Editing a minibinder against trans-aconitate 2-methyltransferase

The target is trans-aconitate 2-methyltransferase: MLQMGGRGNAAEILEVLDAVLENERWSRYFTDFPIPYGFYGPEEYGVWLEKVGIAAVRVELIPKDMIHEGREGLAAWIRTTWLPYTQKVPEGLRGEFIREIVDRYIEKHPPDDQGTAHIRMMRLEVEATTILQPHL

The starting binder is: GRFYFKKDGNTVSYSYDDDDDDISVSLYRNKNPDGTYSFKLVIVVDNRRLTFKGTSDDPNHFKLQGDLLPQ

The predicted pose of the binder on its target:
Amino acid sequence: MLQMGGRGNAAEILEVLDAVLENERWSRYFTDFPIPYGFYGPEEYGVWLEKVGIAAVRVELIPKDMIHEGREGLAAWIRTTWLPYTQKVPEGLRGEFIREIVDRYIEKHPPDDQGTAHIRMMRLEVEATTILQPHL
Amino acid sequence: GRFYFKKDGNTVSYSYDDDDDDISVSLYRNKNPDGTYSFKLVIVVDNRRLTFKGTSDDPNHFKLQGDLLPQ
């Protein structure tokens, strides 16, 4: 399990998920569901690195544009990548769940004139030096 | 919180744990056979494990990357 998404990563999908889960049809499967993602910013990473004696030279949030082939591409991505959410829903209902996410996302964020769906992602990058614990 | 340092052959690690804040931070450096260094940074916060990896020719300087979304 690896994480490098930063603050704001996939925010529009997460907003759609929040909206979908306002419906009791879906929210019933998400009782006691801790948010599975820690998308932190430069401030948090700066504090954490300092605790182990690392001097951050650069900690940046970098916007990235992730693209998918319309509705089908987006659905495939959600089916394969958002497993912490989709696996909570009974298998026989997952198709409907994913379709509702896709429909809401596309309604708010229509594909471009080439039919491409765009997802805003945020990559956190760290460049650092060890300033270094003197070895005792 | 508590700091830990360990050196074992080609591997050096620095760790910090703070039970009150439910956080741990660990940096590992391993010297590779080709003379480069592999770095791994592991942060555990709010029961989430964040792992970053990278390599460098310099034992004291590194850049780290991870995936944009967890699996």

Every structure and effect described here is a computed prediction, not a measurement.

Once V25T/R48Y/T51V is introduced, the binder is predicted to be neither tighter nor weaker. Its Tyr48 keeps arginine's hydrogen bonds to the backbone of target Ile35 and Tyr37, and trades the bond to target Tyr40 for packing. Binder Thr25 loses target Trp48. The starting design stays.

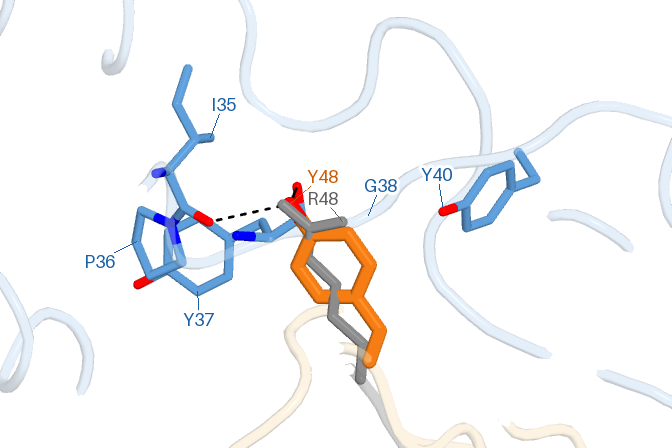
R48Y beside target Ile35, Tyr37 and Tyr40, with the old side chain gray, the new one orange and target residues blue. In every panel, a dashed line is a polar contact in that particular model; the discussion ignores those that don't recur across predictions.

Once T51V/L68F is made, the binder is expected to grip about as tightly as the starting design. Like leucine, its Phe68 meets target Met121 and Arg123, and the ring also reaches Lys64, Met66 and Met122. The added contact brings no clear benefit, and neither edit is kept.

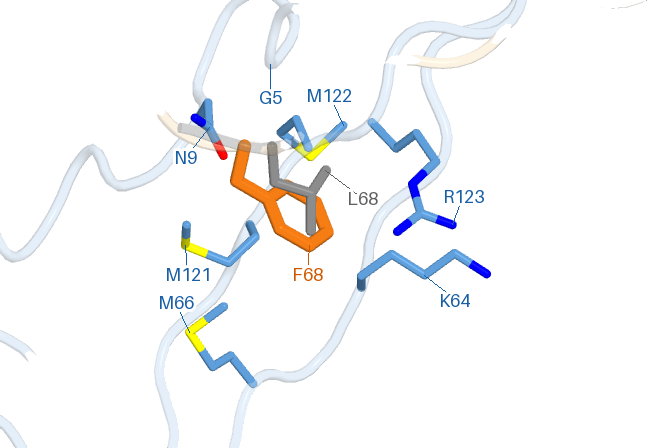
L68F among target Lys64, Met66, Met121 and Arg123.

For the F5A/Y14R/I43M mutant, predicted affinity holds steady. Binder Ala5 gives up target His135, binder Arg14 bonds to the backbone of target Val52, and binder Met43 keeps isoleucine's partners. Gains and losses may cancel, and the starting design remains.

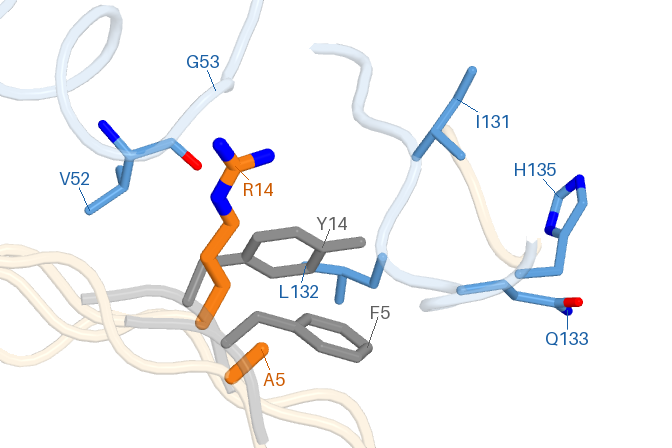
Y14R and F5A with target Val52 and His135.

Owing to F62W/L64V, the modelled complex strengthens, making this the best design so far. Both positions lie on the binder's sixth strand, which pairs backbone to backbone with target Val126 and Ala128. Binder Trp62 keeps phenylalanine's contacts with target Ile54 and Ala128, adds Val126 and hydrogen bonds to Thr130. Its larger ring and NH donor could explain the gain, though binder Val64 may contribute.

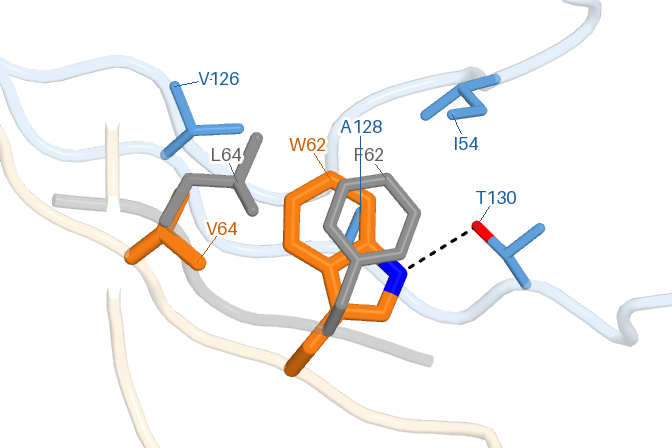
F62W and L64V with target Ile54, Val126, Ala128 and Thr130.

With I23L/Q65S in place, the binder is predicted to bind better, and both edits carry forward. Its Leu23 rests against target Trp48, as isoleucine did. Its smaller Ser65 loses glutamine's hydrogen bond to target Arg123 but touches both Arg123 and Glu125. These contacts do not readily explain the improvement.

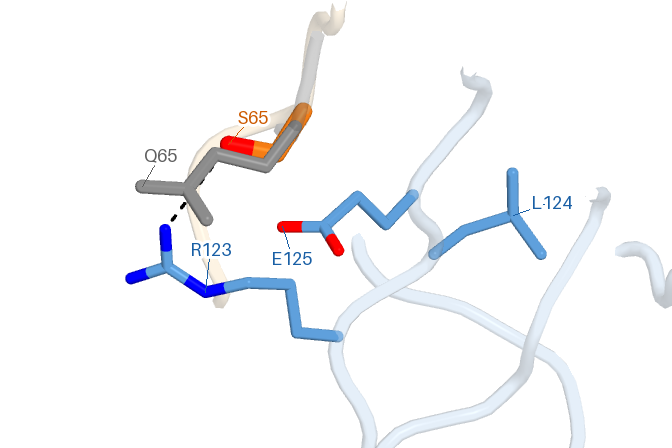
Q65S beside target Arg123 and Glu125.

Taken as a whole, L27A/W62Y/L68K is expected to bind far less tightly than the best design so far. Binder Tyr62 loses target Val126 and the hydrogen bond to Thr130, while binder Lys68 leaves target Met121 and Arg123. Binder Ala27 no longer reaches target Leu132. Lost packing at any of these sites could be responsible.

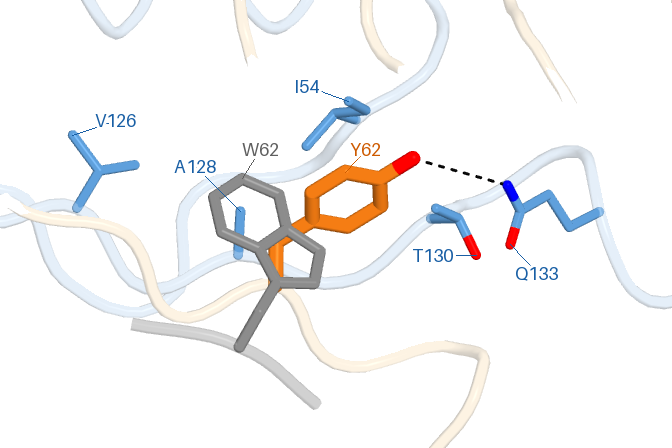
W62Y with target Ile54, Val126 and Thr130.

Once L41F/L68P is introduced, the binder becomes much weaker in the prediction. Its Phe41 still meets target Leu49, and its Pro68 keeps target Met121 and Arg123 but loses a backbone hydrogen bond to Asn9. Proline may constrain the loop, or phenylalanine may crowd its site.

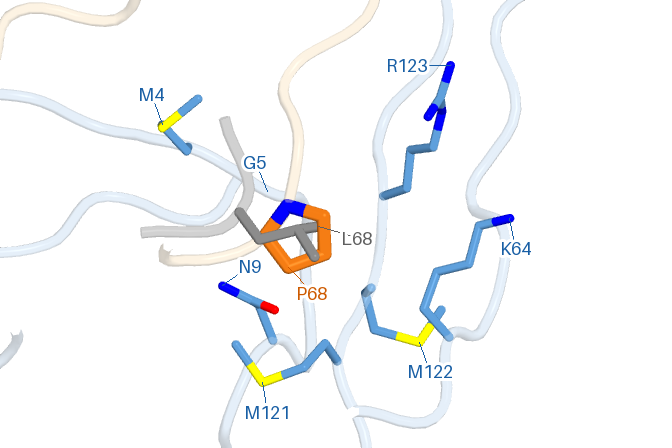
L68P with target Asn9, Met121 and Arg123.

Once F52M/K53H/D67E is made, the modelled grip about matches that of the best design so far, which stays. Binder Met52 preserves contact with target Tyr45 and Leu124 and adds Val126, suggesting that a flexible hydrophobic chain can replace the ring. The other edited positions hardly engage the target before or after.

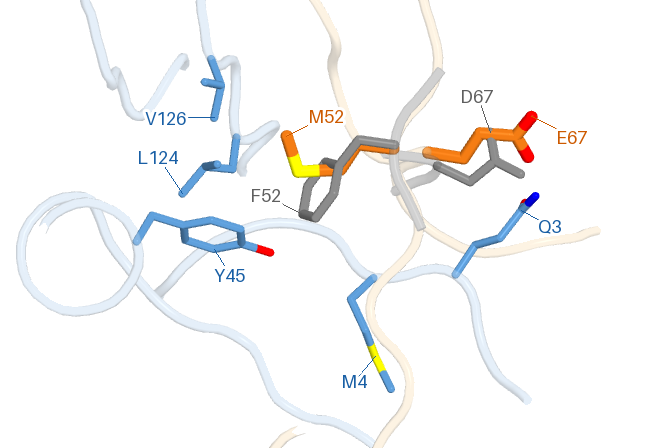
F52M and D67E with target Met4, Tyr45 and Leu124.

For the F3K/W62F mutant, computed affinity declines. Binder Lys3 loses the ring's hydrophobic contact with target Val52. Binder Phe62, which has no side-chain donor, loses target Thr130 as well as Val126. Either edit could account for the decline.

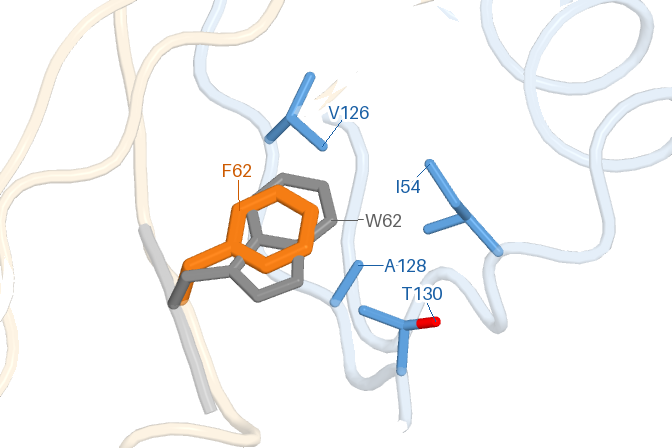
W62F with target Ile54, Val126 and Thr130.

Owing to F3V/H61Y/K63R, the predicted complex weakens. Binder position 3 again loses target Val52. Binder Tyr61 keeps histidine's hydrogen bond to target Glu127 but not to Thr129. Binder Arg63 behaves much like lysine, lying against target Glu125 and Glu127 near the similarly charged Arg58.

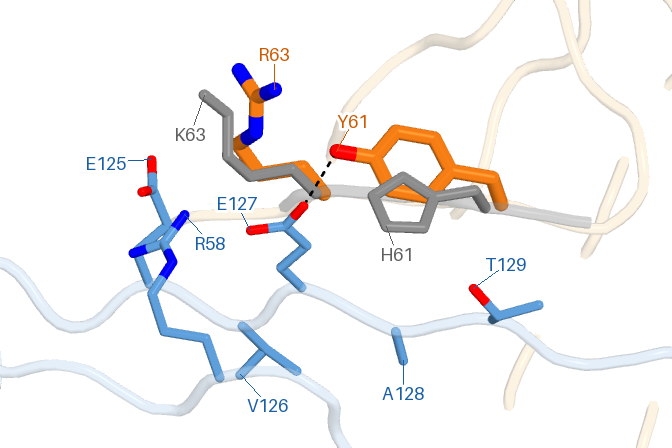
K63R and H61Y with target Arg58, Glu127 and Thr129.

With F5R/R48V in place, the binder is expected to bind worse. Its Val48 cannot make arginine's side-chain hydrogen bond to the backbone of target Ile35, and only grazes Tyr37 and Gly38. Its Arg5 gives up the ring's packing along target Leu132, Gln133 and Pro134.

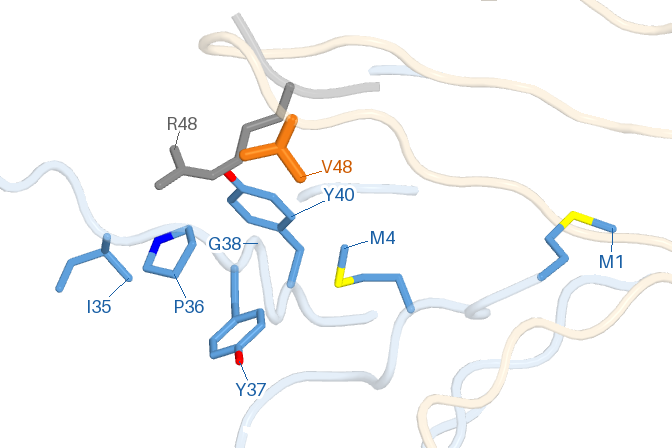
R48V with target Ile35, Tyr37 and Gly38.

On its own, the W62F/V64L pair is predicted to bind less tightly than the best design so far. This reversal costs binder position 62 its contact with target Val126 and its hydrogen bond to Thr130. Binder Leu64 touches target Val126 but loses the backbone bond to it. The result supports the tryptophan and valine pair without separating their effects.

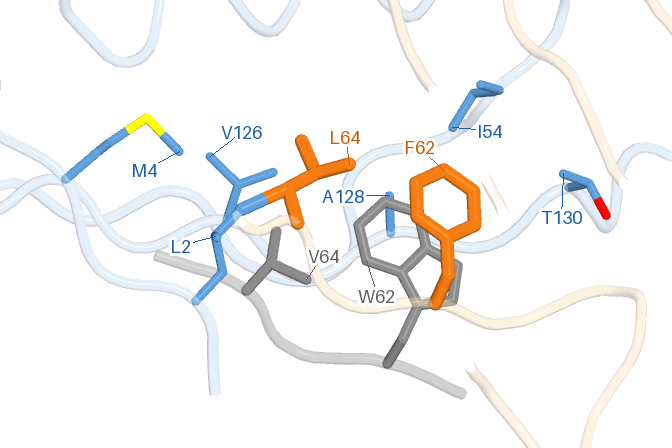
W62F and V64L with target Val126, Ala128 and Thr130.

Introducing K63H/Q71H makes for a far weaker predicted binder. Its Lys63 lay against target Glu125 and Glu127, whereas the shorter, mostly neutral histidine meets only Glu127. Losing positive charge beside these acids is a plausible cause, although binder position 71 also loses a faint contact with target Thr81.

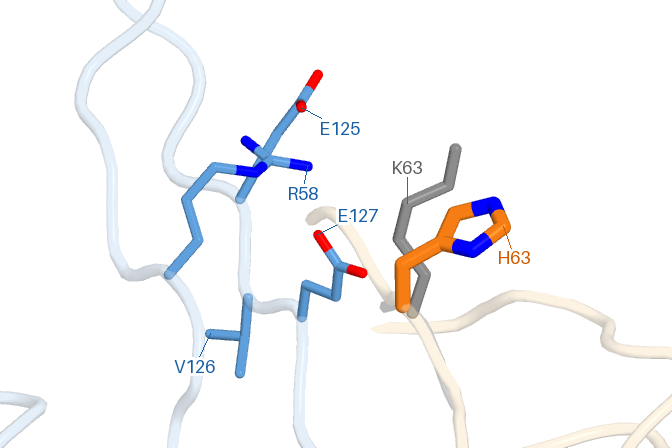
K63H with target Arg58, Glu125 and Glu127.

Once L41A/F52E is made, the binder is expected to grip far more loosely than the best design so far. Its Ala41 falls short of target Leu49. Its Glu52 hydrogen bonds to target Tyr45 but loses Leu124, and placing a charge in this hydrophobic patch probably costs more than the bond returns.

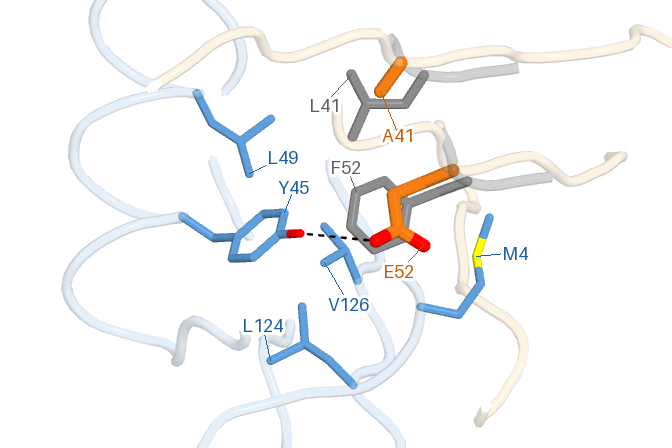
F52E and L41A with target Tyr45, Leu49 and Leu124.

For the L27A/R49K/L50I mutant, modelled affinity falls. Binder Ala27, Lys49 and Ile50 lose target Leu132, Met1 and Trp48, respectively. Each new side chain is shorter or differently branched, so reduced reach may be the common problem.

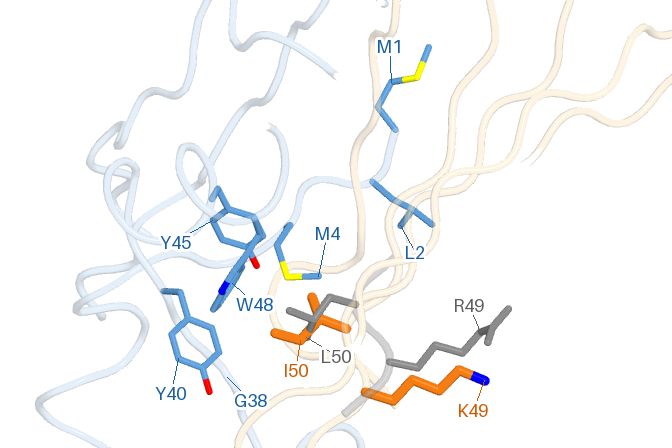
L50I and R49K with target Met1, Tyr45 and Trp48.

Owing to R29P/F52I, the computed complex weakens sharply. Binder Pro29 loses target Leu132 and, lacking a backbone NH, may disturb its own strand. Binder Ile52 keeps target Tyr45 but misses Leu124, which phenylalanine and methionine both reach.

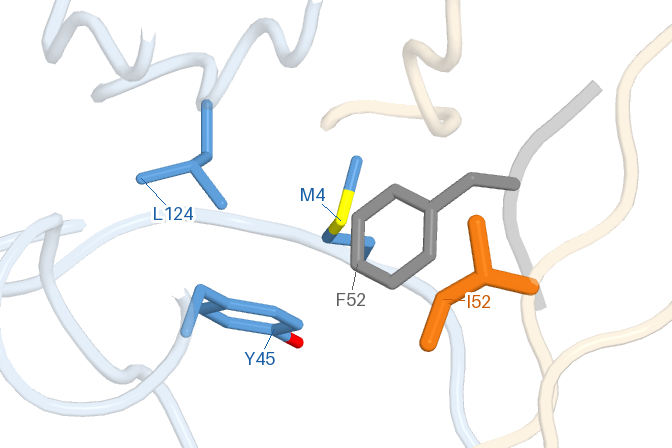
F52I with target Met4, Tyr45 and Leu124.

With F5R/L50Q/D67F in place, the binder is predicted to bind better and becomes the best design so far. Its Asp67 only brushed the target, but Phe67 nestles among target Lys64, Met66, Met121 and Arg123, whose long side chains can suit a ring. Binder Gln50 keeps target Tyr40 and trades leucine's other packing for a hydrogen bond to Tyr45, while binder Arg5 has no lasting partner. The binder also shifts, and its Leu68 pairs with the backbone of target Met122, so no single edit can take the credit.

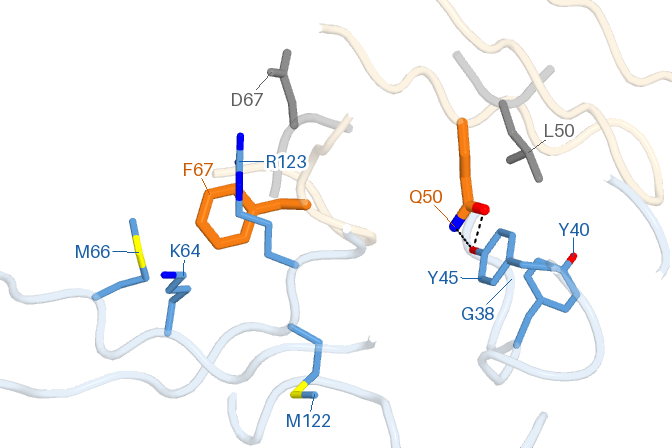
D67F and L50Q with target Tyr40, Tyr45, Lys64, Met66 and Arg123.

Taken as a pair, D21E/L68P is expected to bind about as tightly as the best design so far, and is not kept. Binder Glu21 merely skims target Lys51. Binder Pro68 loses the backbone bond to target Met122 and close packing with Leu61, so the contacts leave this tolerance unexplained. The earlier drop with L41F/L68P may reflect binder Phe41 or the previous binding position.

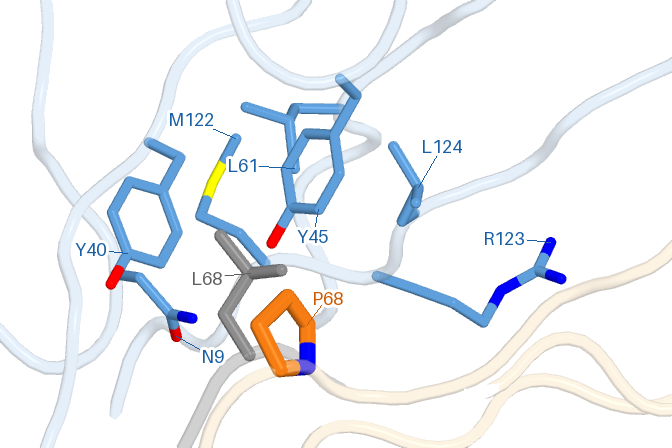
L68P with target Leu61, Met122 and Arg123.

Once Y14V/Q50L/S65Q is introduced, the binder is predicted to weaken. Its Leu50 still touches target Tyr40 and Tyr45 but cannot hydrogen bond through its side chain. Its Gln65 retains the bond serine now makes to target Arg123, and its Val14 gains target Leu132. The lost Tyr45 bond may matter, as may binder Phe67 slipping off target Met66.

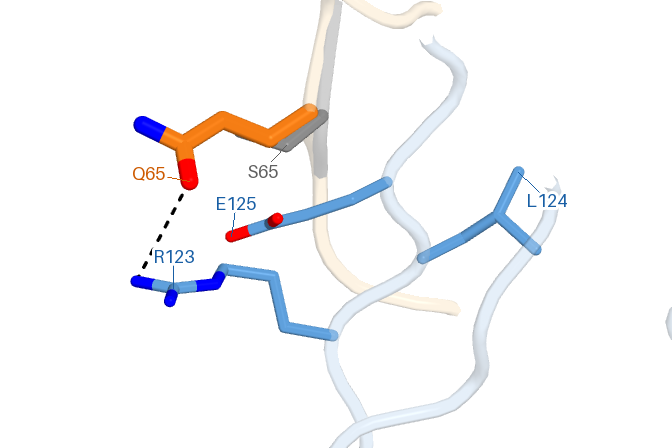
S65Q beside target Arg123 and Glu125.

The best design overall carries F5R/I23L/L50Q/F62W/L64V/Q65S/D67F and is predicted to bind far better than the start, with a confidently modelled interface. Its sequence is: GRFYRKKDGNTVSYSYDDDDDDLSVSLYRNKNPDGTYSFKLVIVVDNRRQTFKGTSDDPNHWKVSGFLLPQ

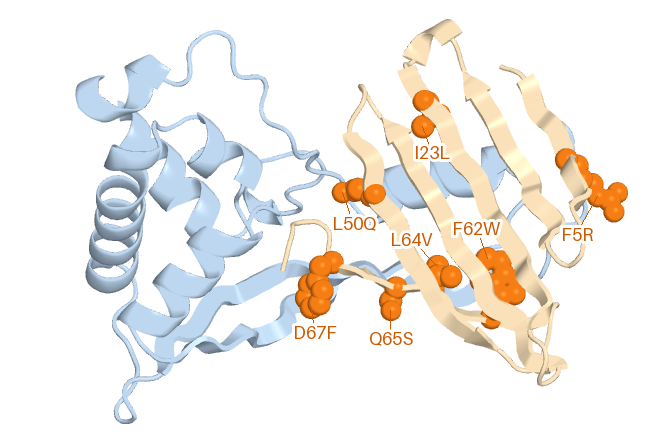
The final complex, with the target pale blue, the binder pale orange and side chains that differ from the start as orange spheres.

The predictions favor a binder strand that pairs along the target from Met122 to Thr130. On that strand they prefer Trp62 with Val64, beside target Ile54, Val126 and Ala128, and retain His61 and Lys63 by target Glu127. They also favor a small polar Ser65, an aromatic Phe67 by target Met66 and Met121, and, on the fifth strand, a Gln50 that bonds to target Tyr45, although each arrived with other edits.

Elsewhere, the favored binder covers target Tyr45, Trp48, Leu49, Val52 and Ile54 with hydrophobic side chains at positions 3, 23, 25, 27, 41, 43 and 52, the last long enough to reach target Leu124. Binder position 48 suits a long hydrogen bond donor facing the backbone of target Ile35. Judging from combined edits, the changes to avoid in the binder are shrinking Leu27, Leu41, Arg48 or Trp62, removing the ring at 3 or the charge at 63, putting an acid or a beta-branched residue at 52, and placing proline in the strand at 29.